The target was an ABM domain-containing protein from Bacteroidales: MIRLNVFVRVNETNREKAIEAAKELTACSLKEEGCIAYDTFESSTRRDVFMICETWQNAEVLAAHEKTAHFAQYVGIIQELAEMKLEKFEF

The starting binder was a nanobody (VHH): QLQLVESGGGLVQAGGSMRLSCAASRNIENYIMGWHRQAPGKQRELVAKIINEVPRYADSVKGRFTISRDNTKNTVYLQMNSLKVEDTAVYYCAAWRYSEDKLYWGQGTQVTVSS

The predicted pose of the binder on its target:
């Protein structure tokens, strides 16, 4: 399985729009074949940070996720508004 | 690793057109591809990017520039129309893959727009 921890750093001006895009991305991604877990978390201690946690069955379903219309739309919005850094783990 | 080589730059008159190409050393299907530029004395800025087949543009180039990709040729294009002197810069191809969080850059191609 593949775990992605996606850290998003966003200023106050862009915060609500970035989180709304992450919510839409979460809702769409949960419907995908091979999506084991997907959720968005706000930091309780750092207002300018939120995190998207993703668990995918394998590399093939993750590659399919990267090709979806909702990936292109909402990752595009988040990257325009904020900085995105990822951690990847295989287990 | 992934190598990116830009071509197609040069001298063009204001109001003219130019097409840049970026050849990748391997398959780019799963990469977010983009073009950035850096004018003398300025910071590098995003011009356009393409996620799958969905382009996004900086406001300064909307309606004038078009990004496209041909995954069968491992190539990304930037069609630049209605060029302005302020478009003068070194243009860099960039590639980023979500699942690897790694950013690759080309060496750049000079675009000079004369009045």
């Amino acid at each position: 399985m593949i775990r992605l921890n996606v850290f998003v750093r966003v200023n106050e001006t862009n915060r609500e729009k970035a989180i709304e895009a992450a919510k839409e991305l979460t809702a769409c991604s949960l419907k995908e074949e091979g999506c084991i877990a997907y959720d968005t978390f706000e930091s309780s201690t750092r207002r300018d940070v939120f995190m998207i946690c993703e668990t995918w069955q394998n590399a093939e379903v993750l590659a399919a996720h990267e090709k979806t219309a909702h990936f292109a739309q909402y990752v595009g919005i988040i990257q325009e508004l904020a900085e995105m850094k990822l951690e990847k783990f295989e287990f | 690793q992934l190598q990116l080589v830009e071509s197609g730059g040069g001298l063009v008159q204001a109001g003219g057109s130019m097409r840049l190409s970026c050849a990748a050393s391997r398959n780019i299907e799963n990469y977010i591809m983009g073009w950035h530029r850096q004018a003398p004395g300025k910071q590098r800025e995003l011009v356009a990017k393409i996620i799958n087949e969905v382009p996004r543009y900086a406001d300064s180039v909307k309606g004038r520039f078009t990004i496209s990709r041909d995954n069968t040729k491992n190539t990304v294009y930037l069609q630049m129309n209605s060029l302005k002197v302020e478009d003068t810069a070194v243009y860099y191809c960039a590639a980023w893959r979500y699942s690897e969080d790694k950013l690759y850059w080309g060496q750049g191609t000079q675009v000079t727009v004369s009045s």

The site combined a helical stretch of the target, from Leu62 to Glu80, with strand residues including Leu4, Glu54, Met84 and Leu86. The nanobody's CDR1 and CDR2 loops met the helical part, while CDR3 also reached the strands. Numbering is sequential along each chain and follows no antibody scheme.

All structures were modelled, and every statement about binding is a computed prediction, not a measurement. Each candidate carried mutations in the nanobody and was compared with the best design so far, the template.

Candidate 1 was p.Ile32Asn/p.Trp96Asn. Ile32 in CDR1 had grazed target Gln79, and Trp96 in CDR3 had rested against target Leu86. It was a far poorer predicted binder, with no reliable binding pose. Removing nonpolar cover from Leu86 may have hurt, though the two mutations could not be separated.

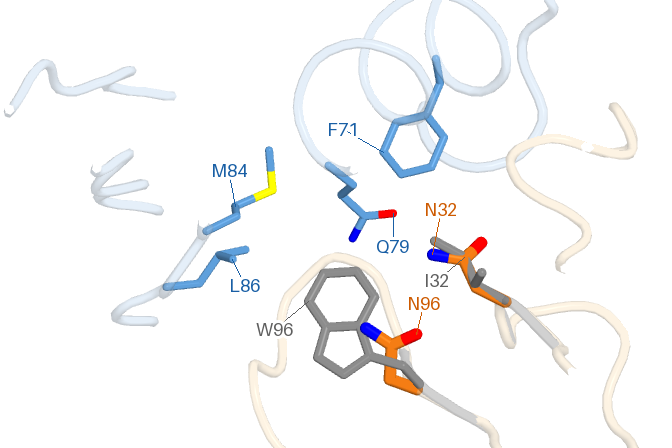
Mutations p.Ile32Asn/p.Trp96Asn overlaid on the template's pose near target Gln79 and Leu86, with old side chains gray, new ones orange and target residues blue. Throughout, dashed lines are the polar contacts of just the one model drawn; some don't hold up in repeat predictions, and the text doesn't count them.

Candidate 2 carried p.Arg56Gln/p.Asp101Asn. Arg56 in CDR2 had lain against target Gly76, Ile77 and Glu80, forming a salt bridge with Glu80. Asp101 in CDR3 had touched target Leu86 and hydrogen-bonded to its backbone. The result was a better predicted binder and became the template.

Gln56 gave up the salt bridge but stayed against Gly76 and hydrogen-bonded to its backbone, while Asn101 kept the Leu86 contacts. In CDR1, Asn30 gained hydrogen bonds to target Glu66 and the Ala63 backbone, and contact with Lys67. These gains plausibly outweighed the lost charge pair, although neither mutation could be credited alone.

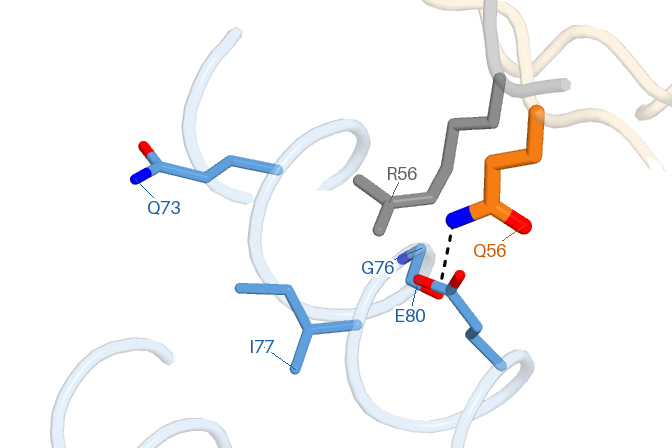
Mutation p.Arg56Gln beside target Gly76, Ile77 and Glu80.

In candidate 3, p.Ile51Val/p.Asn101Gly changed the CDR2 isoleucine that sat on target Phe71 and Ala72, and the asparagine at target Leu86. It was expected to be a much weaker binder and could not be placed with confidence. Valine may have been too short for the patch, and glycine may have loosened CDR3.

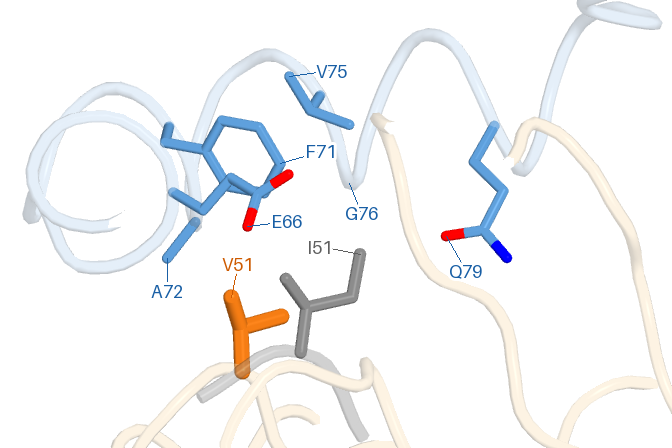
Mutation p.Ile51Val near target Phe71, Ala72 and Val75.

Candidate 4 was p.Ile32Met/p.Tyr98Asn. Ile32 had only brushed the target, whereas Tyr98 in CDR3 had nestled among target Leu4, Glu54, Glu66, Phe71, Met84 and Leu86, hydrogen-bonding to Glu54. A far poorer predicted binder resulted, without a dependable pose. Asparagine probably could not replace a ring that both filled a largely nonpolar pocket and delivered a hydroxyl to a carboxylate.

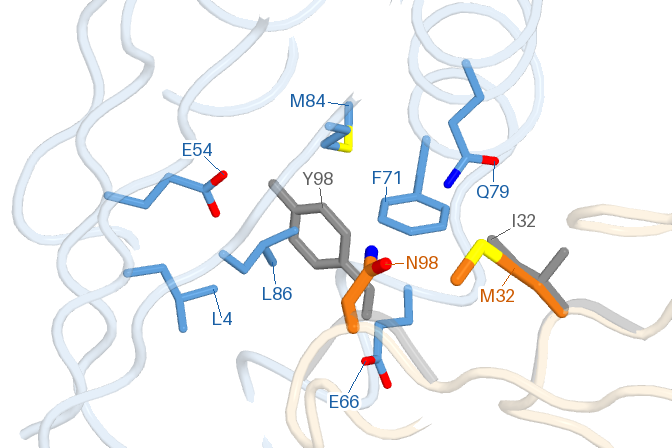
Mutations p.Ile32Met/p.Tyr98Asn overlaid on the template's pose, with target Leu4, Glu54, Phe71 and Gln79.

Candidate 5 combined p.Gln56Arg/p.Arg97Asp. Gln56 had bonded to the backbone of target Gly76, and Arg97 in CDR3 had formed a salt bridge with target Glu66. This was expected to be a much weaker binder, and its placement was uncertain. Since the starting design had accommodated Arg56, the likelier cause was a negative charge facing Glu66.

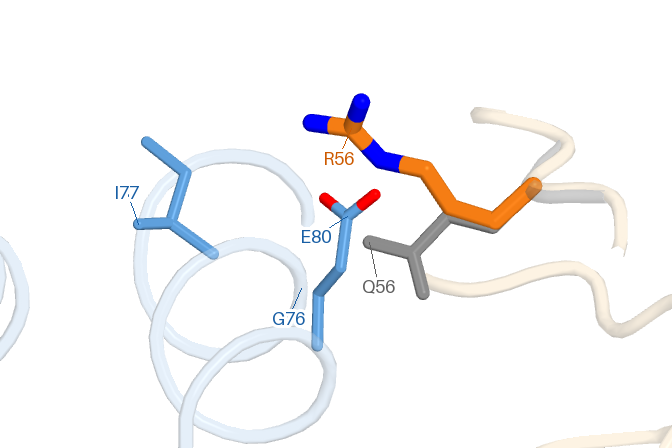
Mutation p.Gln56Arg overlaid on the template's pose beside target Gly76, Ile77 and Glu80.

With p.Tyr98Trp/p.Asn101Lys, candidate 6 replaced the pocket tyrosine and the asparagine bonded to target Leu86. It was a far poorer predicted binder, and no convincing complex emerged. Tryptophan is aromatic but bulkier and lacks the hydroxyl, so it may have fitted badly. Lysine may also have been unwelcome near target Lys85.

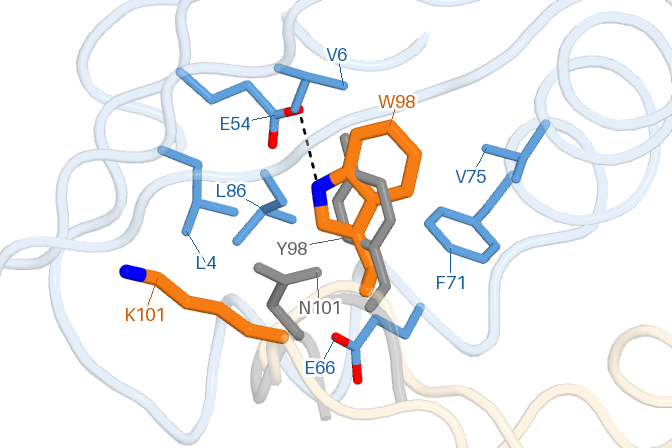
Mutations p.Tyr98Trp/p.Asn101Lys among target Leu4, Glu54, Phe71 and Leu86.

Candidate 7, p.Lys49Asn/p.Ile51Leu, altered CDR2, where Lys49 had hydrogen-bonded to target Gln79 and Ile51 had covered target Phe71 and Ala72. The expectation was a much weaker binder, with no settled pose. Asparagine may have fallen short of Gln79, and leucine, though the same size as isoleucine, branches differently.

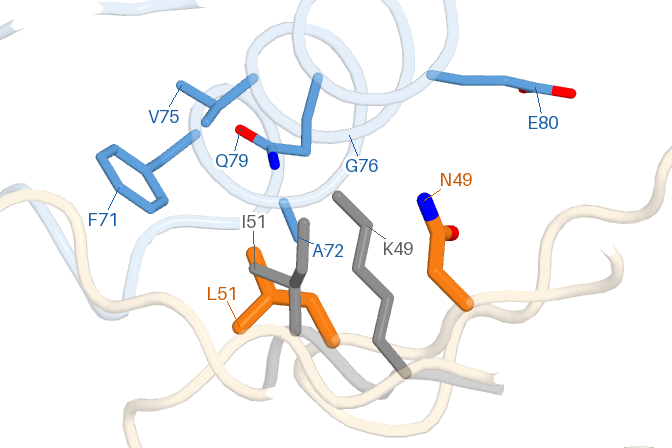
Mutations p.Lys49Asn/p.Ile51Leu near target Phe71, Ala72 and Gln79.

Candidate 8 was p.Ile51Leu/p.Arg97Asp, at the residues meeting target Phe71 and Glu66, respectively. It too was a far poorer predicted binder lacking a trustworthy pose. Repulsion from Glu66 was again plausible, but the leucine's share remained unknown.

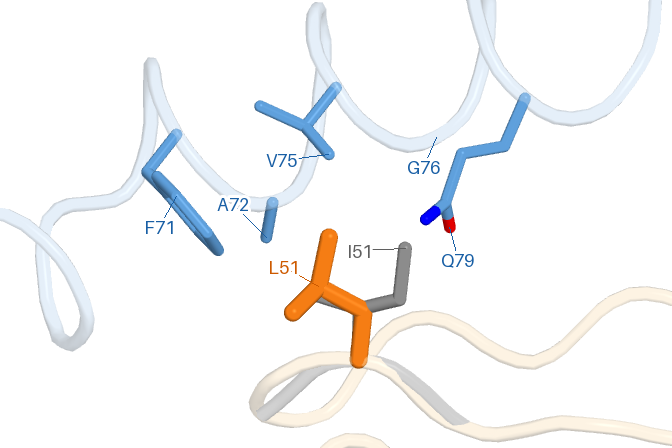
Mutation p.Ile51Leu overlaid on the template's pose near target Phe71 and Ala72.

Candidate 9 introduced p.Asn52Trp/p.Trp96Met. Asn52 in CDR2 had hydrogen-bonded to the target backbone at Glu66 and Thr68 and touched Lys67 and Ala72, while Trp96 had leaned on target Leu86. It was expected to be a much weaker binder, and no pose was reliable. A large indole probably could not reproduce asparagine's close backbone bonding, and methionine may have covered Leu86 less well.

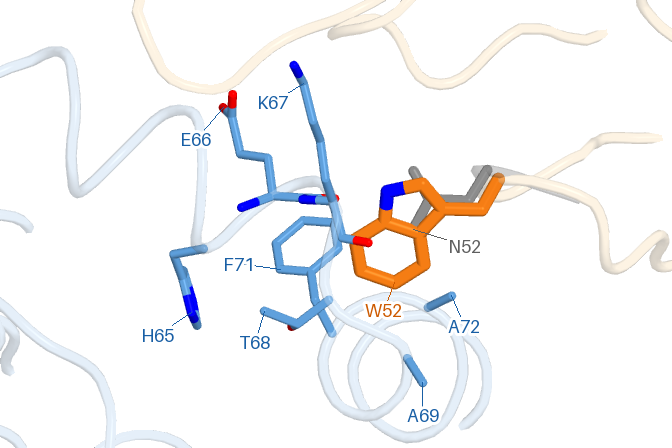
Mutation p.Asn52Trp overlaid on the template's pose by target Glu66, Lys67, Thr68 and Ala72.

Candidate 10 changed CDR1 through p.Glu29Pro/p.Asn30Tyr. Both original residues had touched target Lys67, with Glu29 forming a salt bridge to it, and Asn30 had bonded to target Ala63 and Glu66. This was a far poorer predicted binder.

Pro29 made only a backbone hydrogen bond to Lys67, and Tyr30 lay against Ala63 and Lys67 without hydrogen bonds. Tyr98 gained contact with target Val75, but Asn52 let go of target Thr68 and Ala72, and Gln56 lost its bond to target Gly76. The added packing apparently did not repay the lost polar contacts.

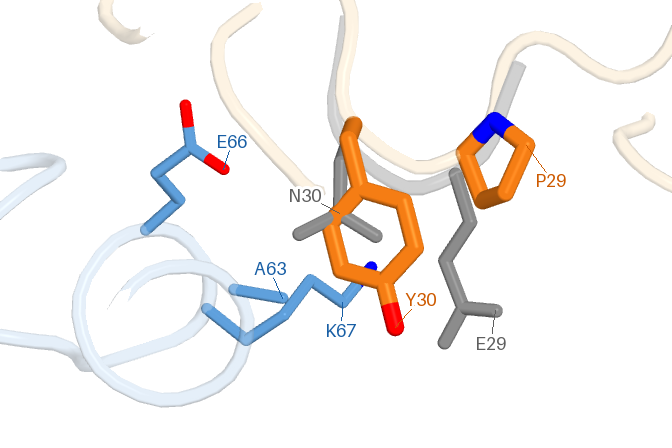
Mutations p.Glu29Pro/p.Asn30Tyr beside target Ala63, Glu66 and Lys67.

Candidate 11, p.Glu29Asp/p.Asn101Asp, shortened the acid paired with target Lys67 and restored aspartate at the position touching target Leu86. It was expected to be a stronger binder and became the template, retaining Gln56.

Asp29 kept the salt bridge without the packing, and Asp101 held Leu86 as asparagine had. Hydrogen bonds from Asn52 to target Thr68 and from Ser99 to target Lys88 disappeared, so the contacts did not explain the gain. A negative charge near target Lys85 may have helped.

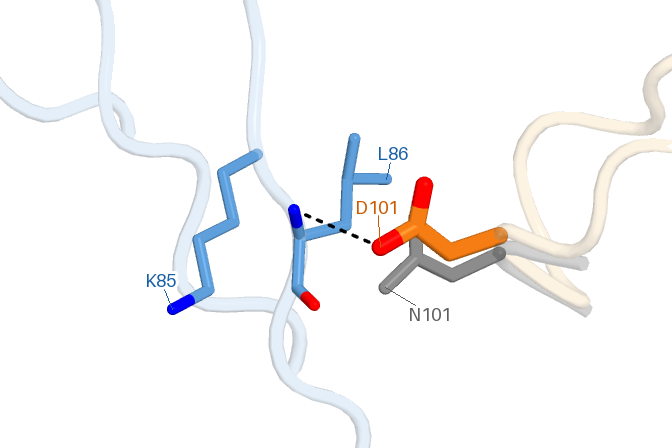
Mutation p.Asn101Asp beside target Lys85 and Leu86.

Candidate 12 carried p.Ile32His/p.Ile51Val, replacing the isoleucines that skimmed target Gln79 and rested on target Phe71 and Ala72. It was a far poorer predicted binder whose position remained unresolved. A need for isoleucine's shape at position 51 fitted every result there, though another mutation had always been present.

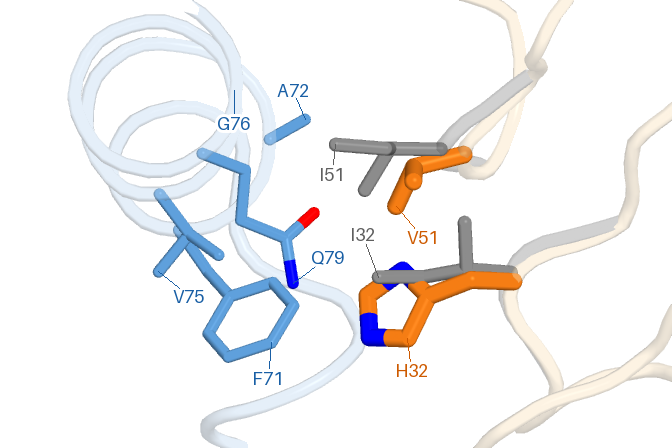
Mutations p.Ile32His/p.Ile51Val overlaid on the template's pose near target Phe71, Ala72 and Gln79.

Candidate 13 was p.Asn52Asp/p.Arg97Ala. Both original residues had engaged target Glu66, Asn52 at its backbone and Arg97 at its carboxylate. A much weaker binder was expected, and no credible pose was found. Adding an acid while removing a base probably made the surface too negative for Glu66.

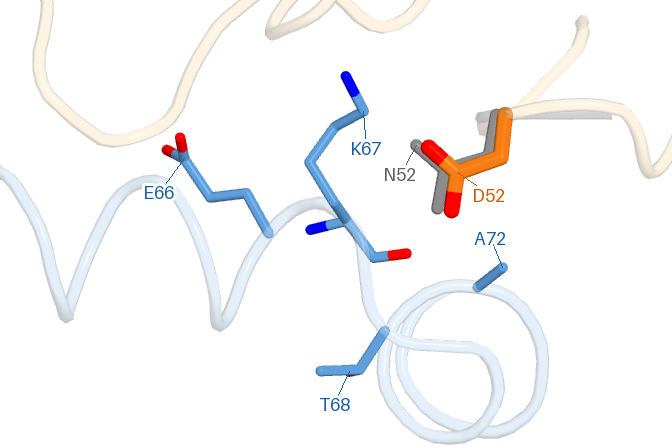
Mutation p.Asn52Asp overlaid on the template's pose by target Glu66, Lys67 and Ala72.

Candidate 14, p.Asn52Asp/p.Arg97Lys, changed the same partners of Glu66 but kept a positive charge at position 97. It was also a far poorer predicted binder without a secure pose. Either Asp52 was damaging by itself, or lysine could not mimic arginine's flat guanidinium group, or both.

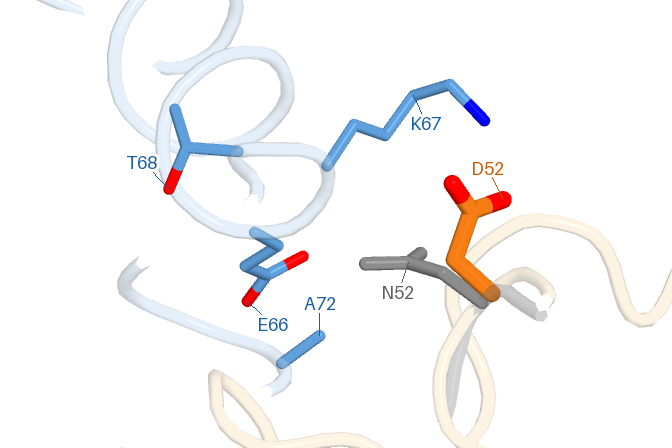
Mutation p.Asn52Asp near target Glu66, Lys67, Thr68 and Ala72.

In candidate 15, p.Asp29Glu/p.Arg97Ser altered the residues salt-bridged to target Lys67 and Glu66. It was expected to be a much weaker binder. Glu29 still paired with Lys67, but Ser97 made no lasting target contact, and Asn30 lost its hold on target Ala63, Glu66 and Lys67. Because earlier templates had carried Glu29, losing arginine was the likelier cause.

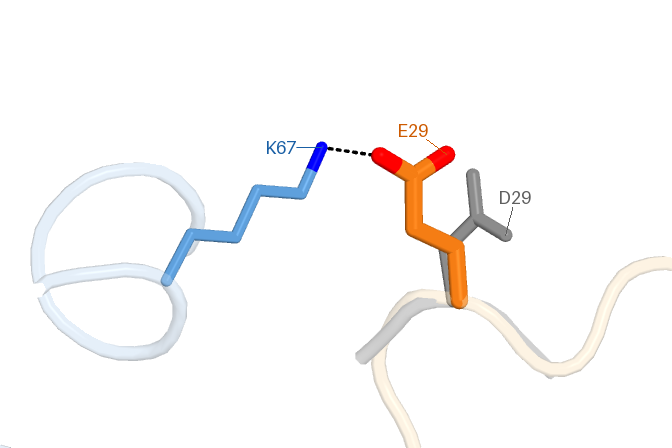
Mutation p.Asp29Glu beside target Lys67.

Candidate 16 was p.Ser99Tyr/p.Asp101Phe. Ser99 in CDR3 had touched target Leu62 and bonded to Glu66 through both backbone and side chain, and Asp101 had bonded to target Leu86. This gave a far poorer predicted binder with no clear pose. The rings may have crowded places where small polar groups had made hydrogen bonds.

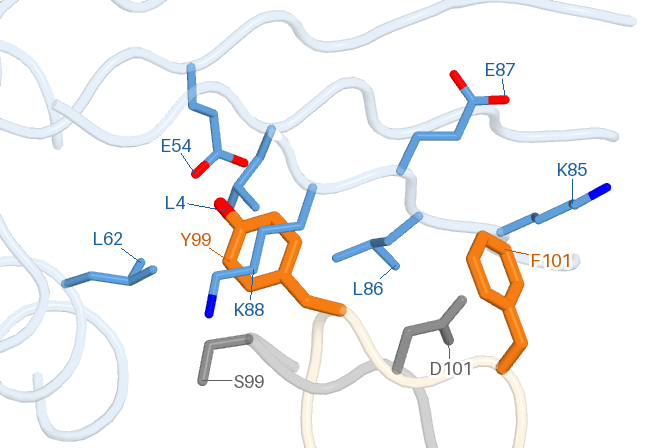
Mutations p.Ser99Tyr/p.Asp101Phe overlaid on the template's pose near target Leu62, Leu86 and Lys88.

Candidate 17, p.Gln56Asn/p.Arg97Leu, replaced the partners of target Gly76 and Glu66. It was expected to be a much weaker binder and could not be positioned reliably. Leucine cannot form a salt bridge, and the shorter amide may have missed the Gly76 backbone.

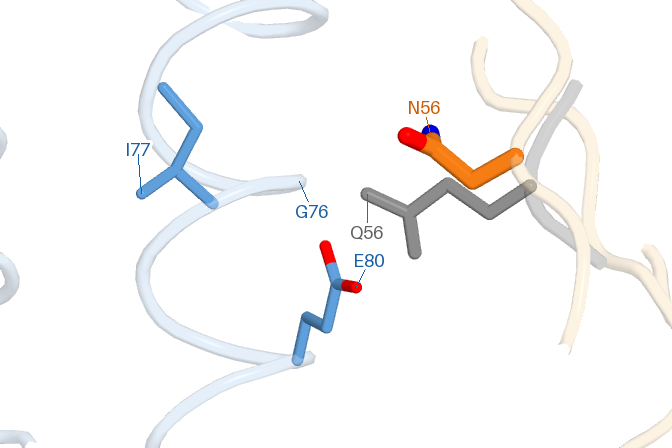
Mutation p.Gln56Asn beside target Gly76, Ile77 and Glu80.

Candidate 18 carried p.Asp29Thr/p.Asp101Phe, exchanging the acids that met target Lys67 and Leu86. It was a far poorer predicted binder, and its pose was doubtful. Threonine lacks the charge to pair with Lys67 and phenylalanine has no polar side-chain group, so either could have contributed.

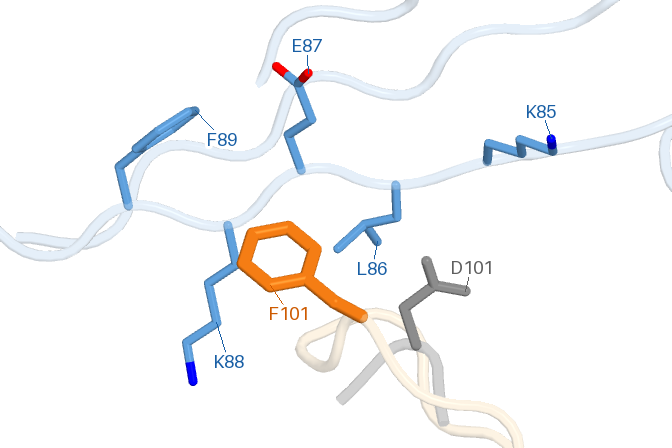
Mutation p.Asp101Phe near target Lys85, Leu86 and Lys88.

The best design overall was candidate 11, a better predicted binder than the start, from which it differed only by p.Glu29Asp/p.Arg56Gln. Its interface was modelled with confidence.

Its sequence was: QLQLVESGGGLVQAGGSMRLSCAASRNIDNYIMGWHRQAPGKQRELVAKIINEVPQYADSVKGRFTISRDNTKNTVYLQMNSLKVEDTAVYYCAAWRYSEDKLYWGQGTQVTVSS

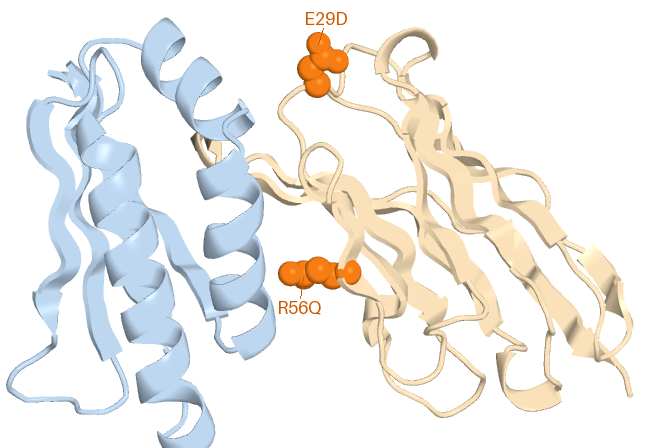
The whole final complex, with the target pale blue, the binder pale orange and side chains that differ from the start as orange spheres.

Because mutations came in pairs, the preference at each position remained an inference. In CDR3, the predictions favored Tyr98 in the pocket between the target's helical part and strands, Trp96 against target Leu86, and a small polar residue at position 101, aspartate in the best design. Around target Glu66 they favored Arg97, supported by hydrogen bonds from the compact Asn30, Asn52 and Ser99. Elsewhere along the helical part, they favored an acid at position 29 for target Lys67, Ile51 on target Phe71 and Ala72, Lys49 reaching target Gln79, and Gln56 at the target's Gly76 backbone. They argued against replacing Arg97, adding acids near target Glu66, reshaping Ile51 or Tyr98, and putting bulky rings where small polar side chains had made hydrogen bonds.